# Fitting a nanobody to a greasy patch among charges

How does a binder cover exposed hydrophobic side chains while also satisfying the charges and backbone groups around them? That is the problem posed by this site on a polymerase nucleotidyl transferase domain-containing protein from Nitrobacteraceae. Every structure and outcome here reflects a computed view of the interface, not a laboratory measurement.

Target sequence: MTDVADIPLQTLIGKLRELAPALRAAGVKRLHIFGSRARGDARPDSDLDVLVETTSREEAPRFDYFKVLHLIEDHVGVRVQISMRDLLKPRMAERIADDLIEVF

Starting nanobody: QVQLVESGGGMVQPGGSLRLSCAASGFTFSDYIMSWVRRAPGKGPEWVSYISDDSSIIDYADSVKGRFTISRDNAKNTLYLQMNSLKPEDTALYYCARLDDGYDGMRLDIWGQGTQVTVSS

Numbering is sequential along each chain and follows no antibody scheme.

At the start, the binder's framework residues Val37, Pro45, Trp47 and Trp111 gather around target Phe66, while its three binding loops, CDR1 to CDR3, converge on target Leu87. Both target residues sit in helices. Binder aspartates pair with basic residues in the target's loops. Each round makes its swaps in the working design, the best so far, and they carry forward only if predicted binding improves.

## Round 1: L99K/R107N

In CDR3, Leu99 has no lasting contact, while Arg107 forms a salt bridge with target Asp47 and leans on Gln81. What does L99K/R107N do to target engagement?

Engagement probably weakens. No reliable bound arrangement emerges, so the lost salt bridge and a lysine near hydrophobic surface are only suspects.

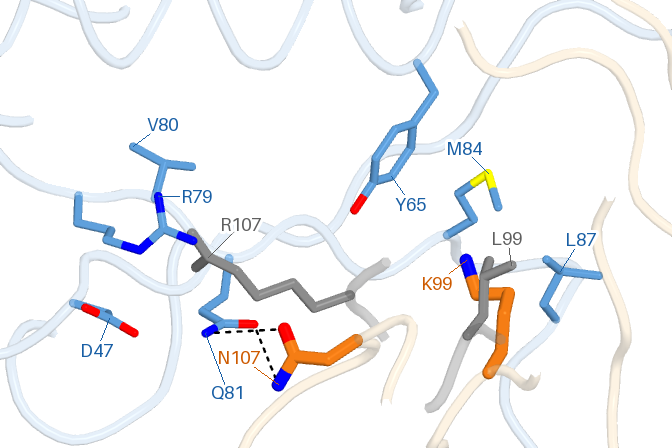
R107N and L99K near target Asp47, Gln81 and Met84, with old side chains gray, new ones orange and target residues blue. Here and below, any dashes link polar atoms that lie close in one sampled model; a bond that most other predictions lack is treated as absent in the text.

## Round 2: I33M/I57Y

Ile33 in CDR1 and Ile57 in CDR2 both rest against target Leu87. If you try I33M/I57Y, what would you anticipate?

A decline in predicted binding. The binder's placement is uncertain, but longer side chains may crowd the target leucine.

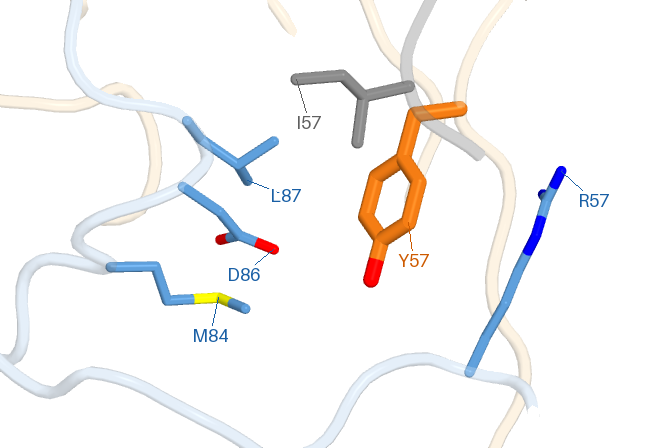
I57Y beside target Arg57, Met84, Asp86 and Leu87.

## Round 3: I33L/I57F

The same isoleucines flanking target Leu87 now become other hydrocarbons. What happens if we go with I33L/I57F?

Modelled binding gets weaker. There is no trustworthy complex to inspect, though the result suggests that hydrophobicity alone is not enough here.

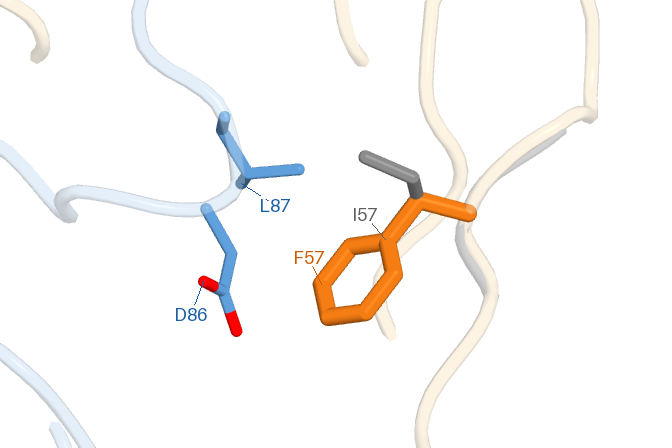
I57F laid onto the earlier design's pose, by target Asp86 and Leu87.

## Round 4: D31S/D59T

The backbone of CDR1's Asp31 hydrogen-bonds to target Lys89, and CDR2's Asp59 pairs with target Arg57 and Arg62. Does D31S/D59T improve affinity?

No, predicted affinity drops. The new contacts are unresolved, but threonine cannot supply the charge those arginines probably favor.

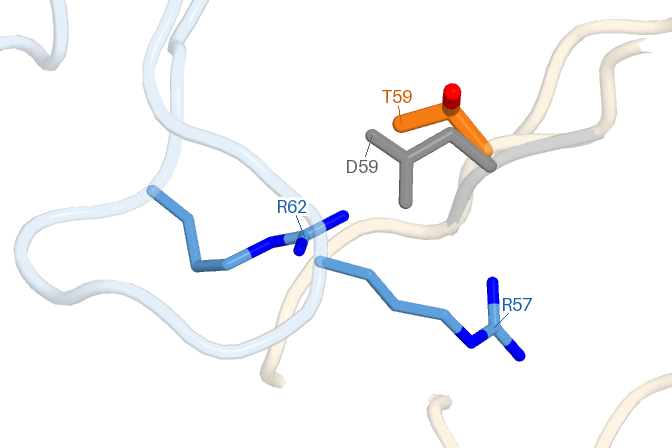
D59T overlaid on the earlier pose, with target Arg57 and Arg62.

## Round 5: L99I/M106E

Leu99 has no regular partner, whereas Met106, also in CDR3, lies across target Ser83, Met84 and Leu87. Should L99I/M106E count as a gain-of-binding variant?

No, it is predicted to lose binding. No clear docking emerges, and one possible cause is the cost of stripping water from a carboxylate against hydrophobic side chains.

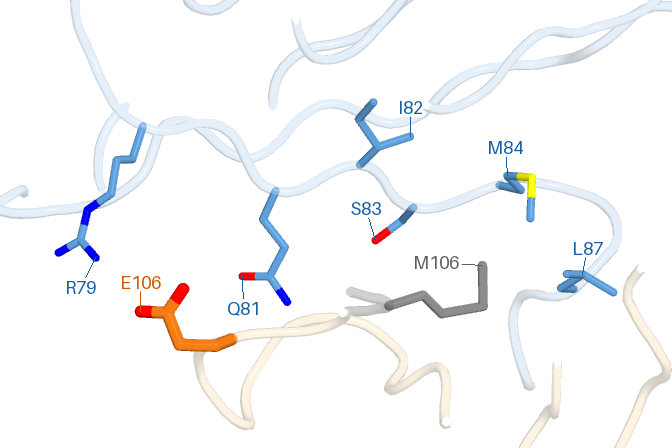
M106E placed on the earlier pose, near target Ser83, Met84 and Leu87.

## Round 6: G105L/L108F

In CDR3, Gly105 grazes target Gln81 and Ser83, and Leu108 meets target Phe66. What consequence do you predict for G105L/L108F?

Probably weaker engagement. With the geometry in doubt, either larger side chain could be responsible, as could the loss of glycine's backbone freedom.

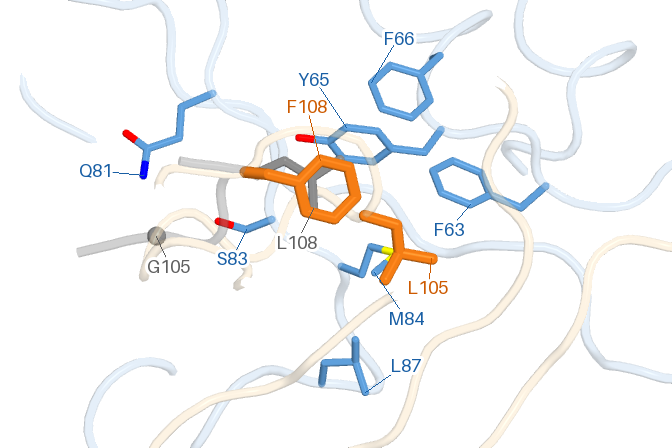
G105L and L108F superimposed on the earlier pose, with target Phe66, Gln81 and Ser83.

## Round 7: I57L/D59E

Binder Ile57 touches target Leu87, and binder Asp59 bridges target Arg57 and Arg62. What would you expect from I57L/D59E?

Computed binding declines, and the binder finds no convincing position. Both swaps preserve chemical character, so branching or reach may matter in this stretch.

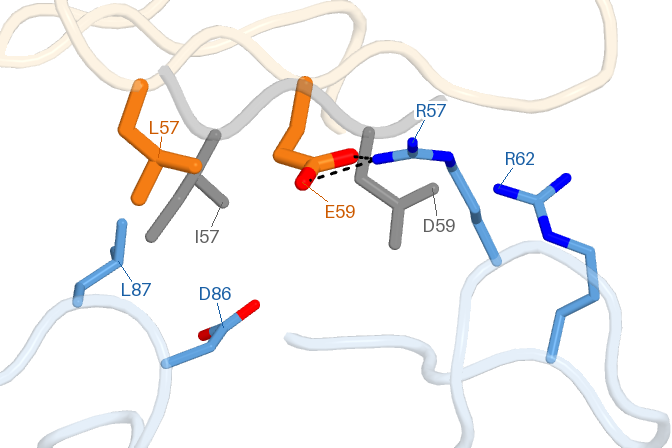
D59E and I57L near target Arg57, Arg62 and Leu87.

## Round 8: I33T/L108I

Binder Ile33 sits against target Leu87, and binder Leu108 against target Phe66. What happens to binding with I33T/L108I?

It is roughly unchanged in the prediction, so neither swap is kept. Thr33 still meets target Leu87, but Ile108 only brushes Phe66. Binder Tyr103 gains target Met92 as binder Met106 leaves Ser83, and these shifts may cancel.

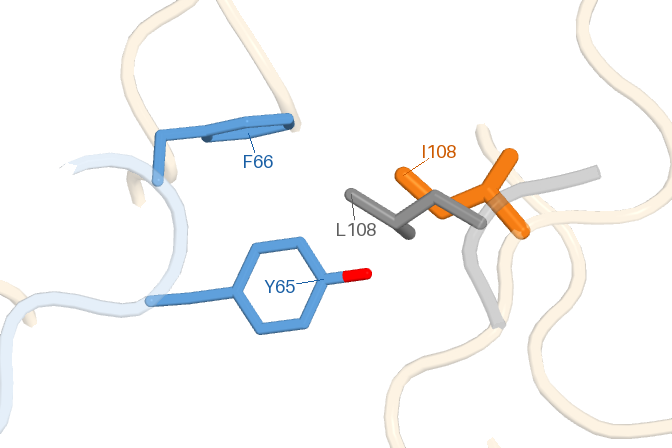
L108I beside target Tyr65 and Phe66.

## Round 9: D31Y/Y50T

Asp31 bonds through its backbone to target Lys89, while CDR2's Tyr50 covers target Met84 and Leu87. Can you tell whether D31Y/Y50T raises affinity?

Affinity is expected to fall. The complex is too uncertain to show why, although threonine may be too short to replace the ring at position 50.

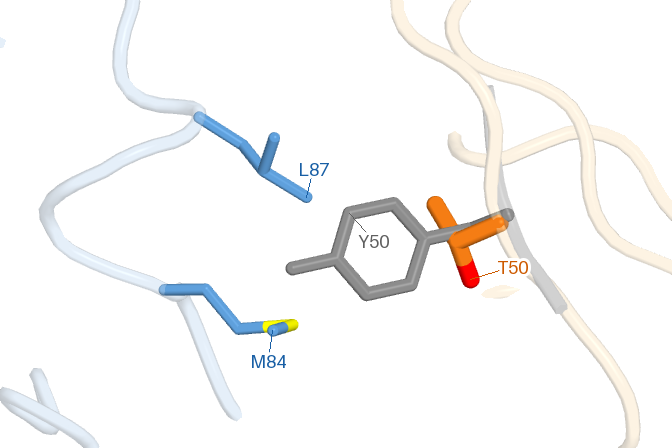
Y50T next to target Met84 and Leu87.

## Round 10: M106L/R107A

Met106 contacts target Ser83, Met84 and Leu87, and Arg107 reaches target Asp47 and Gln81. Is M106L/R107A a gain-of-binding variant?

No, it loses predicted binding. No dependable structure separates the possible costs of adding a branch and removing a salt bridge.

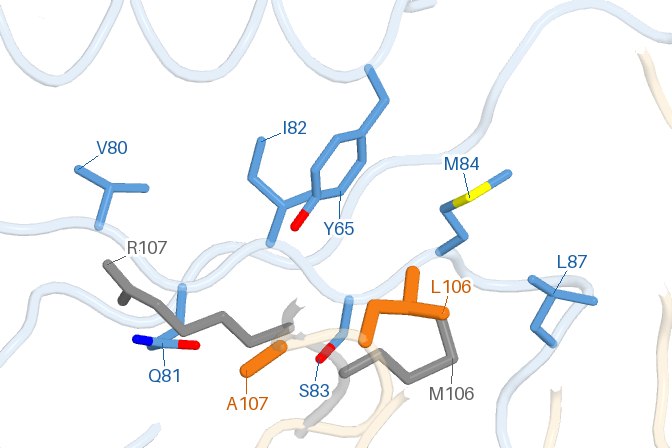
M106L and R107A along target Gln81, Ser83 and Met84.

## Round 11: D100N/L108P

CDR3's Asp100 has no persistent contact, and Leu108 leans on target Phe66. How should D100N/L108P affect engagement?

There is probably no change, and the working design stays. Asn100 remains unengaged and Pro108 skims target Tyr65. Binder Met106 trades target Ser83 for Tyr65 and binder Tyr103 picks up target Met92, perhaps compensating for the missing leucine.

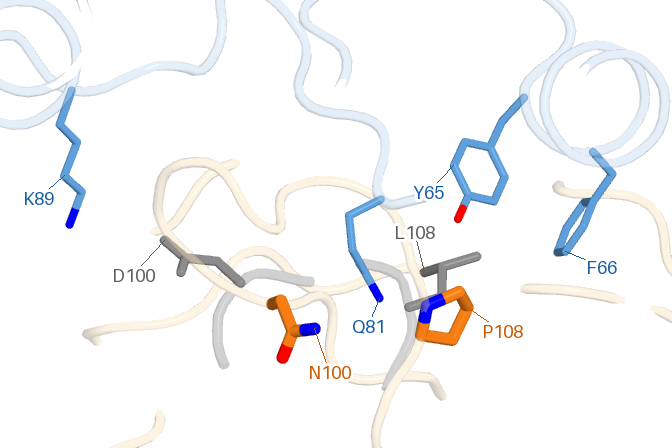
L108P and D100N with target Tyr65, Phe66 and Lys89.

## Round 12: G105L/L108I

Gly105 lies at the edge of target Gln81 and Ser83, with Leu108 against target Phe66. If you try G105L/L108I, what outcome seems likely?

A predicted decline, with no well-defined complex. Since Ile108 is tolerated in round 8, albeit with another partner, suspicion falls on replacing the glycine.

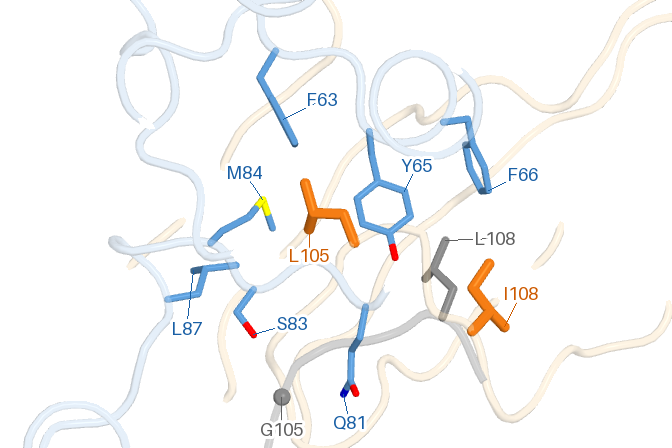
G105L and L108I laid onto the earlier pose, near target Phe66, Gln81 and Ser83.

## Round 13: M106Q/L108F

Met106 spans target Ser83, Met84 and Leu87, and Leu108 adjoins target Phe66. What happens if we go with M106Q/L108F?

Predicted binding improves, and this becomes the working design. Gln106 rests on target Ser83, bonds to it through its own backbone, and hydrogen-bonds to the backbone of Met84 and Leu87. Phe108 settles against target Tyr65. Binder Asp101 and Tyr103 gain target Lys89 and Arg95 respectively, while binder Tyr50 loses Met84.

A neutral amide plausibly suits the exposed backbone, and a ring the aromatic patch, but neither swap can take sole credit.

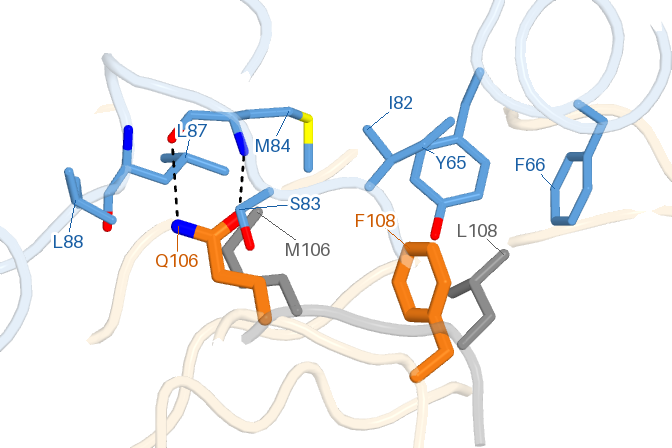
M106Q and L108F with target Tyr65, Ser83, Met84 and Leu87.

## Round 14: D53S/Y103K

CDR2's Asp53 now only grazes target Lys89, while CDR3's Tyr103 lies along target Arg95 and bonds to it through its own backbone. Does D53S/Y103K improve affinity?

No, computed affinity is steady, and the swaps are set aside. Ser53 has no stable partner, Lys103 brushes target Met92 and Arg95, and binder Tyr50 regains target Met84. The surrendered contacts may be minor, or offset by that gain.

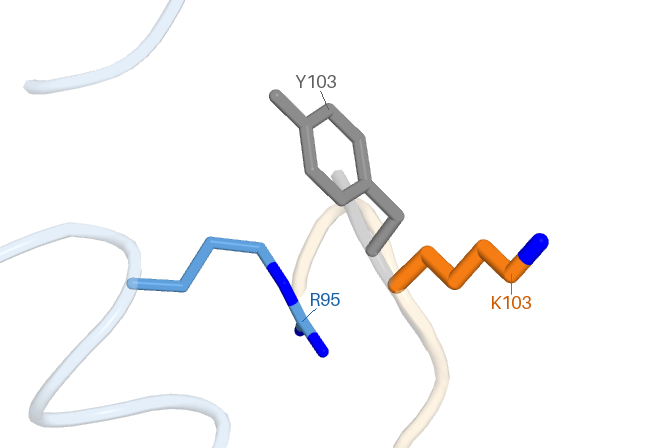
Y103K beside target Arg95.

## Round 15: Y50R/D101T

Tyr50 touches target Leu87, and CDR3's Asp101 touches target Lys89 and Met92. Should Y50R/D101T be considered a gain?

No, modelled binding weakens. Arg50 keeps target Leu87 and adds a salt bridge to Asp86, but that target acid now lies near binder Asp59. Thr101 makes only glancing contacts, and binder Gln106 loses its bond to target Leu87. Repulsion and a looser loop may outweigh the new bridge.

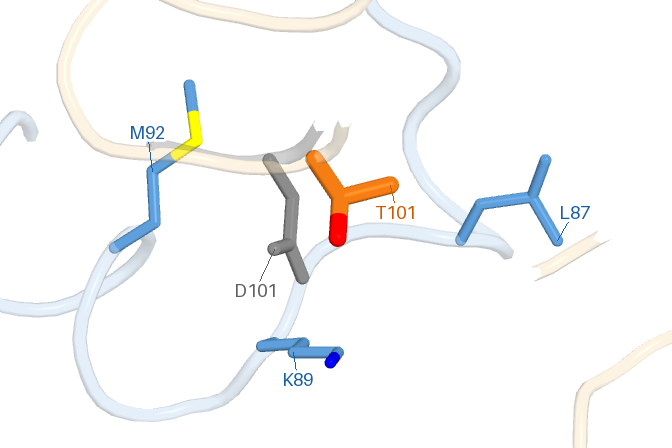
D101T near target Leu87, Lys89 and Met92.

## Round 16: I33W/I57W

Binder Ile33 and Ile57 still flank target Leu87. What do you predict for I33W/I57W?

Probably weaker engagement. Both tryptophans reach target Leu87, Trp57 adds Asp86, and binder Tyr50, Asp59 and Leu99 gain contacts too. These additions do not explain the decline.

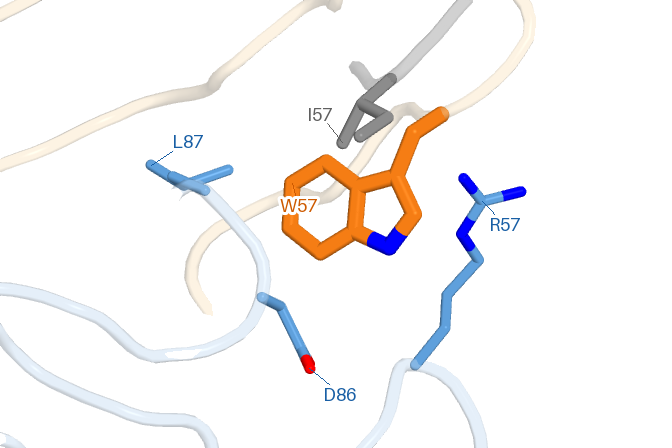
I57W with target Arg57, Asp86 and Leu87.

## Round 17: S52T/D101N

CDR2's Ser52 has no consistent contact, and Asp101 sits against target Lys89 and Met92. What would you anticipate from S52T/D101N?

An improvement in predicted binding, so both swaps join the working design. Thr52 lightly touches target Leu87, and Asn101 hydrogen-bonds to that residue's backbone. Binder Gln106 gives up its bond there, and binder Asp31 its bond to target Lys89. Unlike aspartate, asparagine can donate a hydrogen bond to a carbonyl, which may help, though Thr52 could contribute.

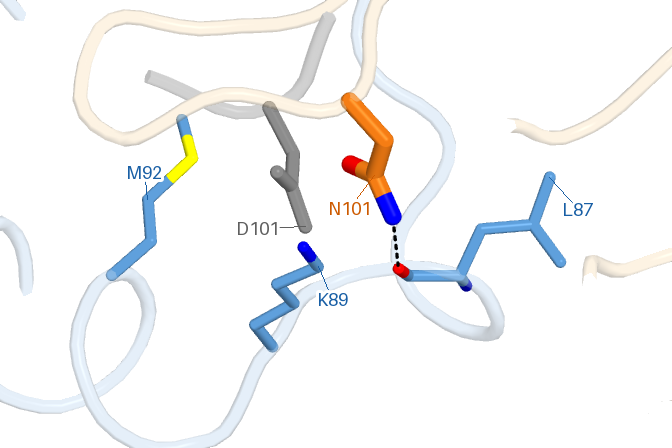
D101N beside target Leu87, Lys89 and Met92.

## Round 18: Q106D/F108M

Gln106 hydrogen-bonds along the target strand at Gln81, Ser83 and Met84, while Phe108 nestles against target Tyr65 and Phe66. What happens with Q106D/F108M?

Predicted binding gets far weaker. Asp106 retains only a backbone bond to target Gln81, whereas Met108 still meets both rings. The shorter, charged residue at 106 is therefore the likelier cause. New salt bridges from binder Asp53 and Arg107 do not rescue the design, and the latter also sits near a like charge, target Arg79.

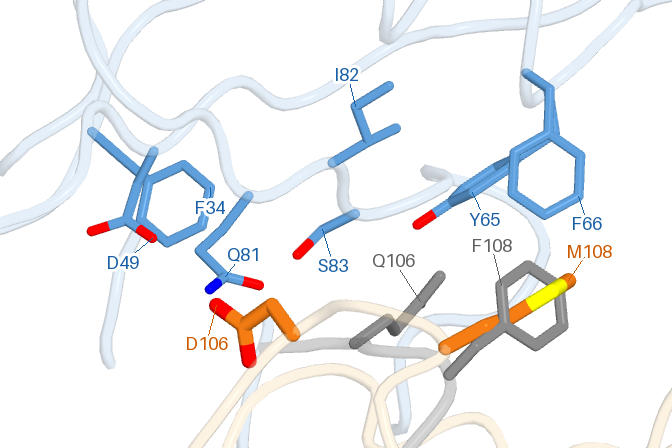
Q106D and F108M with target Tyr65, Phe66, Gln81 and Ser83.

## Round 19: I57T/L99F

Binder Ile57 now just skims target Arg57, Asp86 and Leu87, and Leu99 scarcely reaches target Met84 and Leu87. Does I57T/L99F improve affinity?

Yes, predicted affinity improves, and both swaps are kept. Phe99 presses against target Tyr65 and Met84, plausibly filling spare hydrophobic space. Thr57 has no lasting contact, but neighboring Ile58 gains a backbone bond to target Arg57, so either swap may help. Binder Asn101 adds a backbone bond to target Lys89 and binder Tyr103 meets Met92, while Gln106 loses its backbone bond to target Ser83.

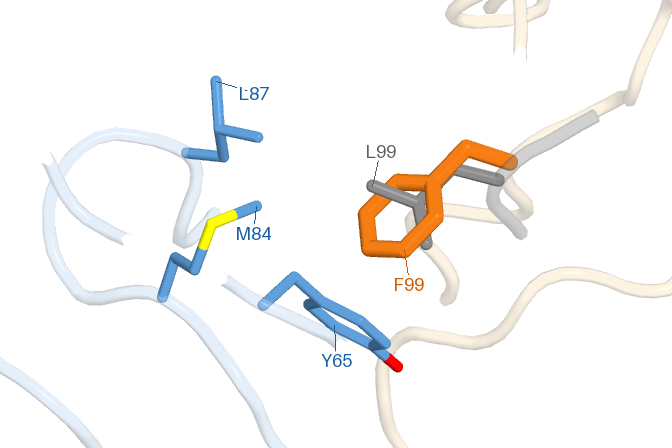
L99F among target Tyr65, Met84 and Leu87.

## S52T/I57T/L99F/D101N/M106Q/L108F together

The best design combines rounds 13, 17 and 19. Its predicted binding is far better than the starting nanobody's, and its interface is modelled with confidence.

Final sequence: QVQLVESGGGMVQPGGSLRLSCAASGFTFSDYIMSWVRRAPGKGPEWVSYITDDSSTIDYADSVKGRFTISRDNAKNTLYLQMNSLKPEDTALYYCARFDNGYDGQRFDIWGQGTQVTVSS

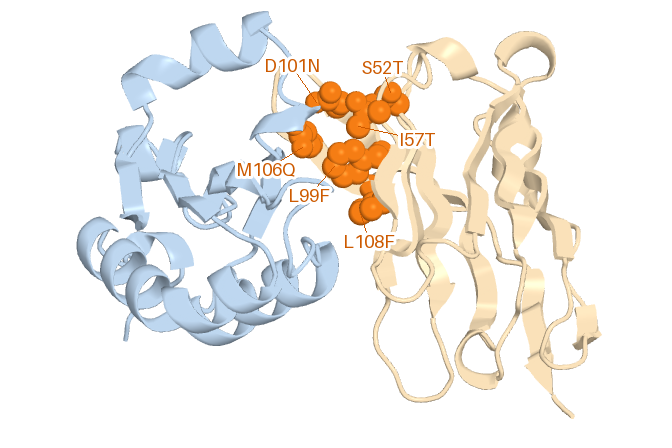
The whole final complex, with the target pale blue, the binder pale orange and side chains that differ from the start as orange spheres.

What does this target want from a binder? The predictions favor aromatic and hydrophobic cover for target Tyr65, Phe66 and Met84, supplied by binder Trp47, Phe99 and Phe108 with Val37 and Pro45. Binder Ile33 and Tyr50 cover target Leu87. Where the target offers backbone, at Met84 and Leu87, they favor neutral amides, binder Gln106 and Asn101. At the rim, binder Asp59 and Asp62 pair with target Arg62.

The predictions also favor keeping binder Gly105 and Tyr50, and avoiding acids at 106, large rings at 57 and replacements for Asp59. Because the swaps come in pairs, each preference is an inference. Together they suggest placing rings against the hydrophobic patch, amides against exposed backbone and acids beside the rim's arginines.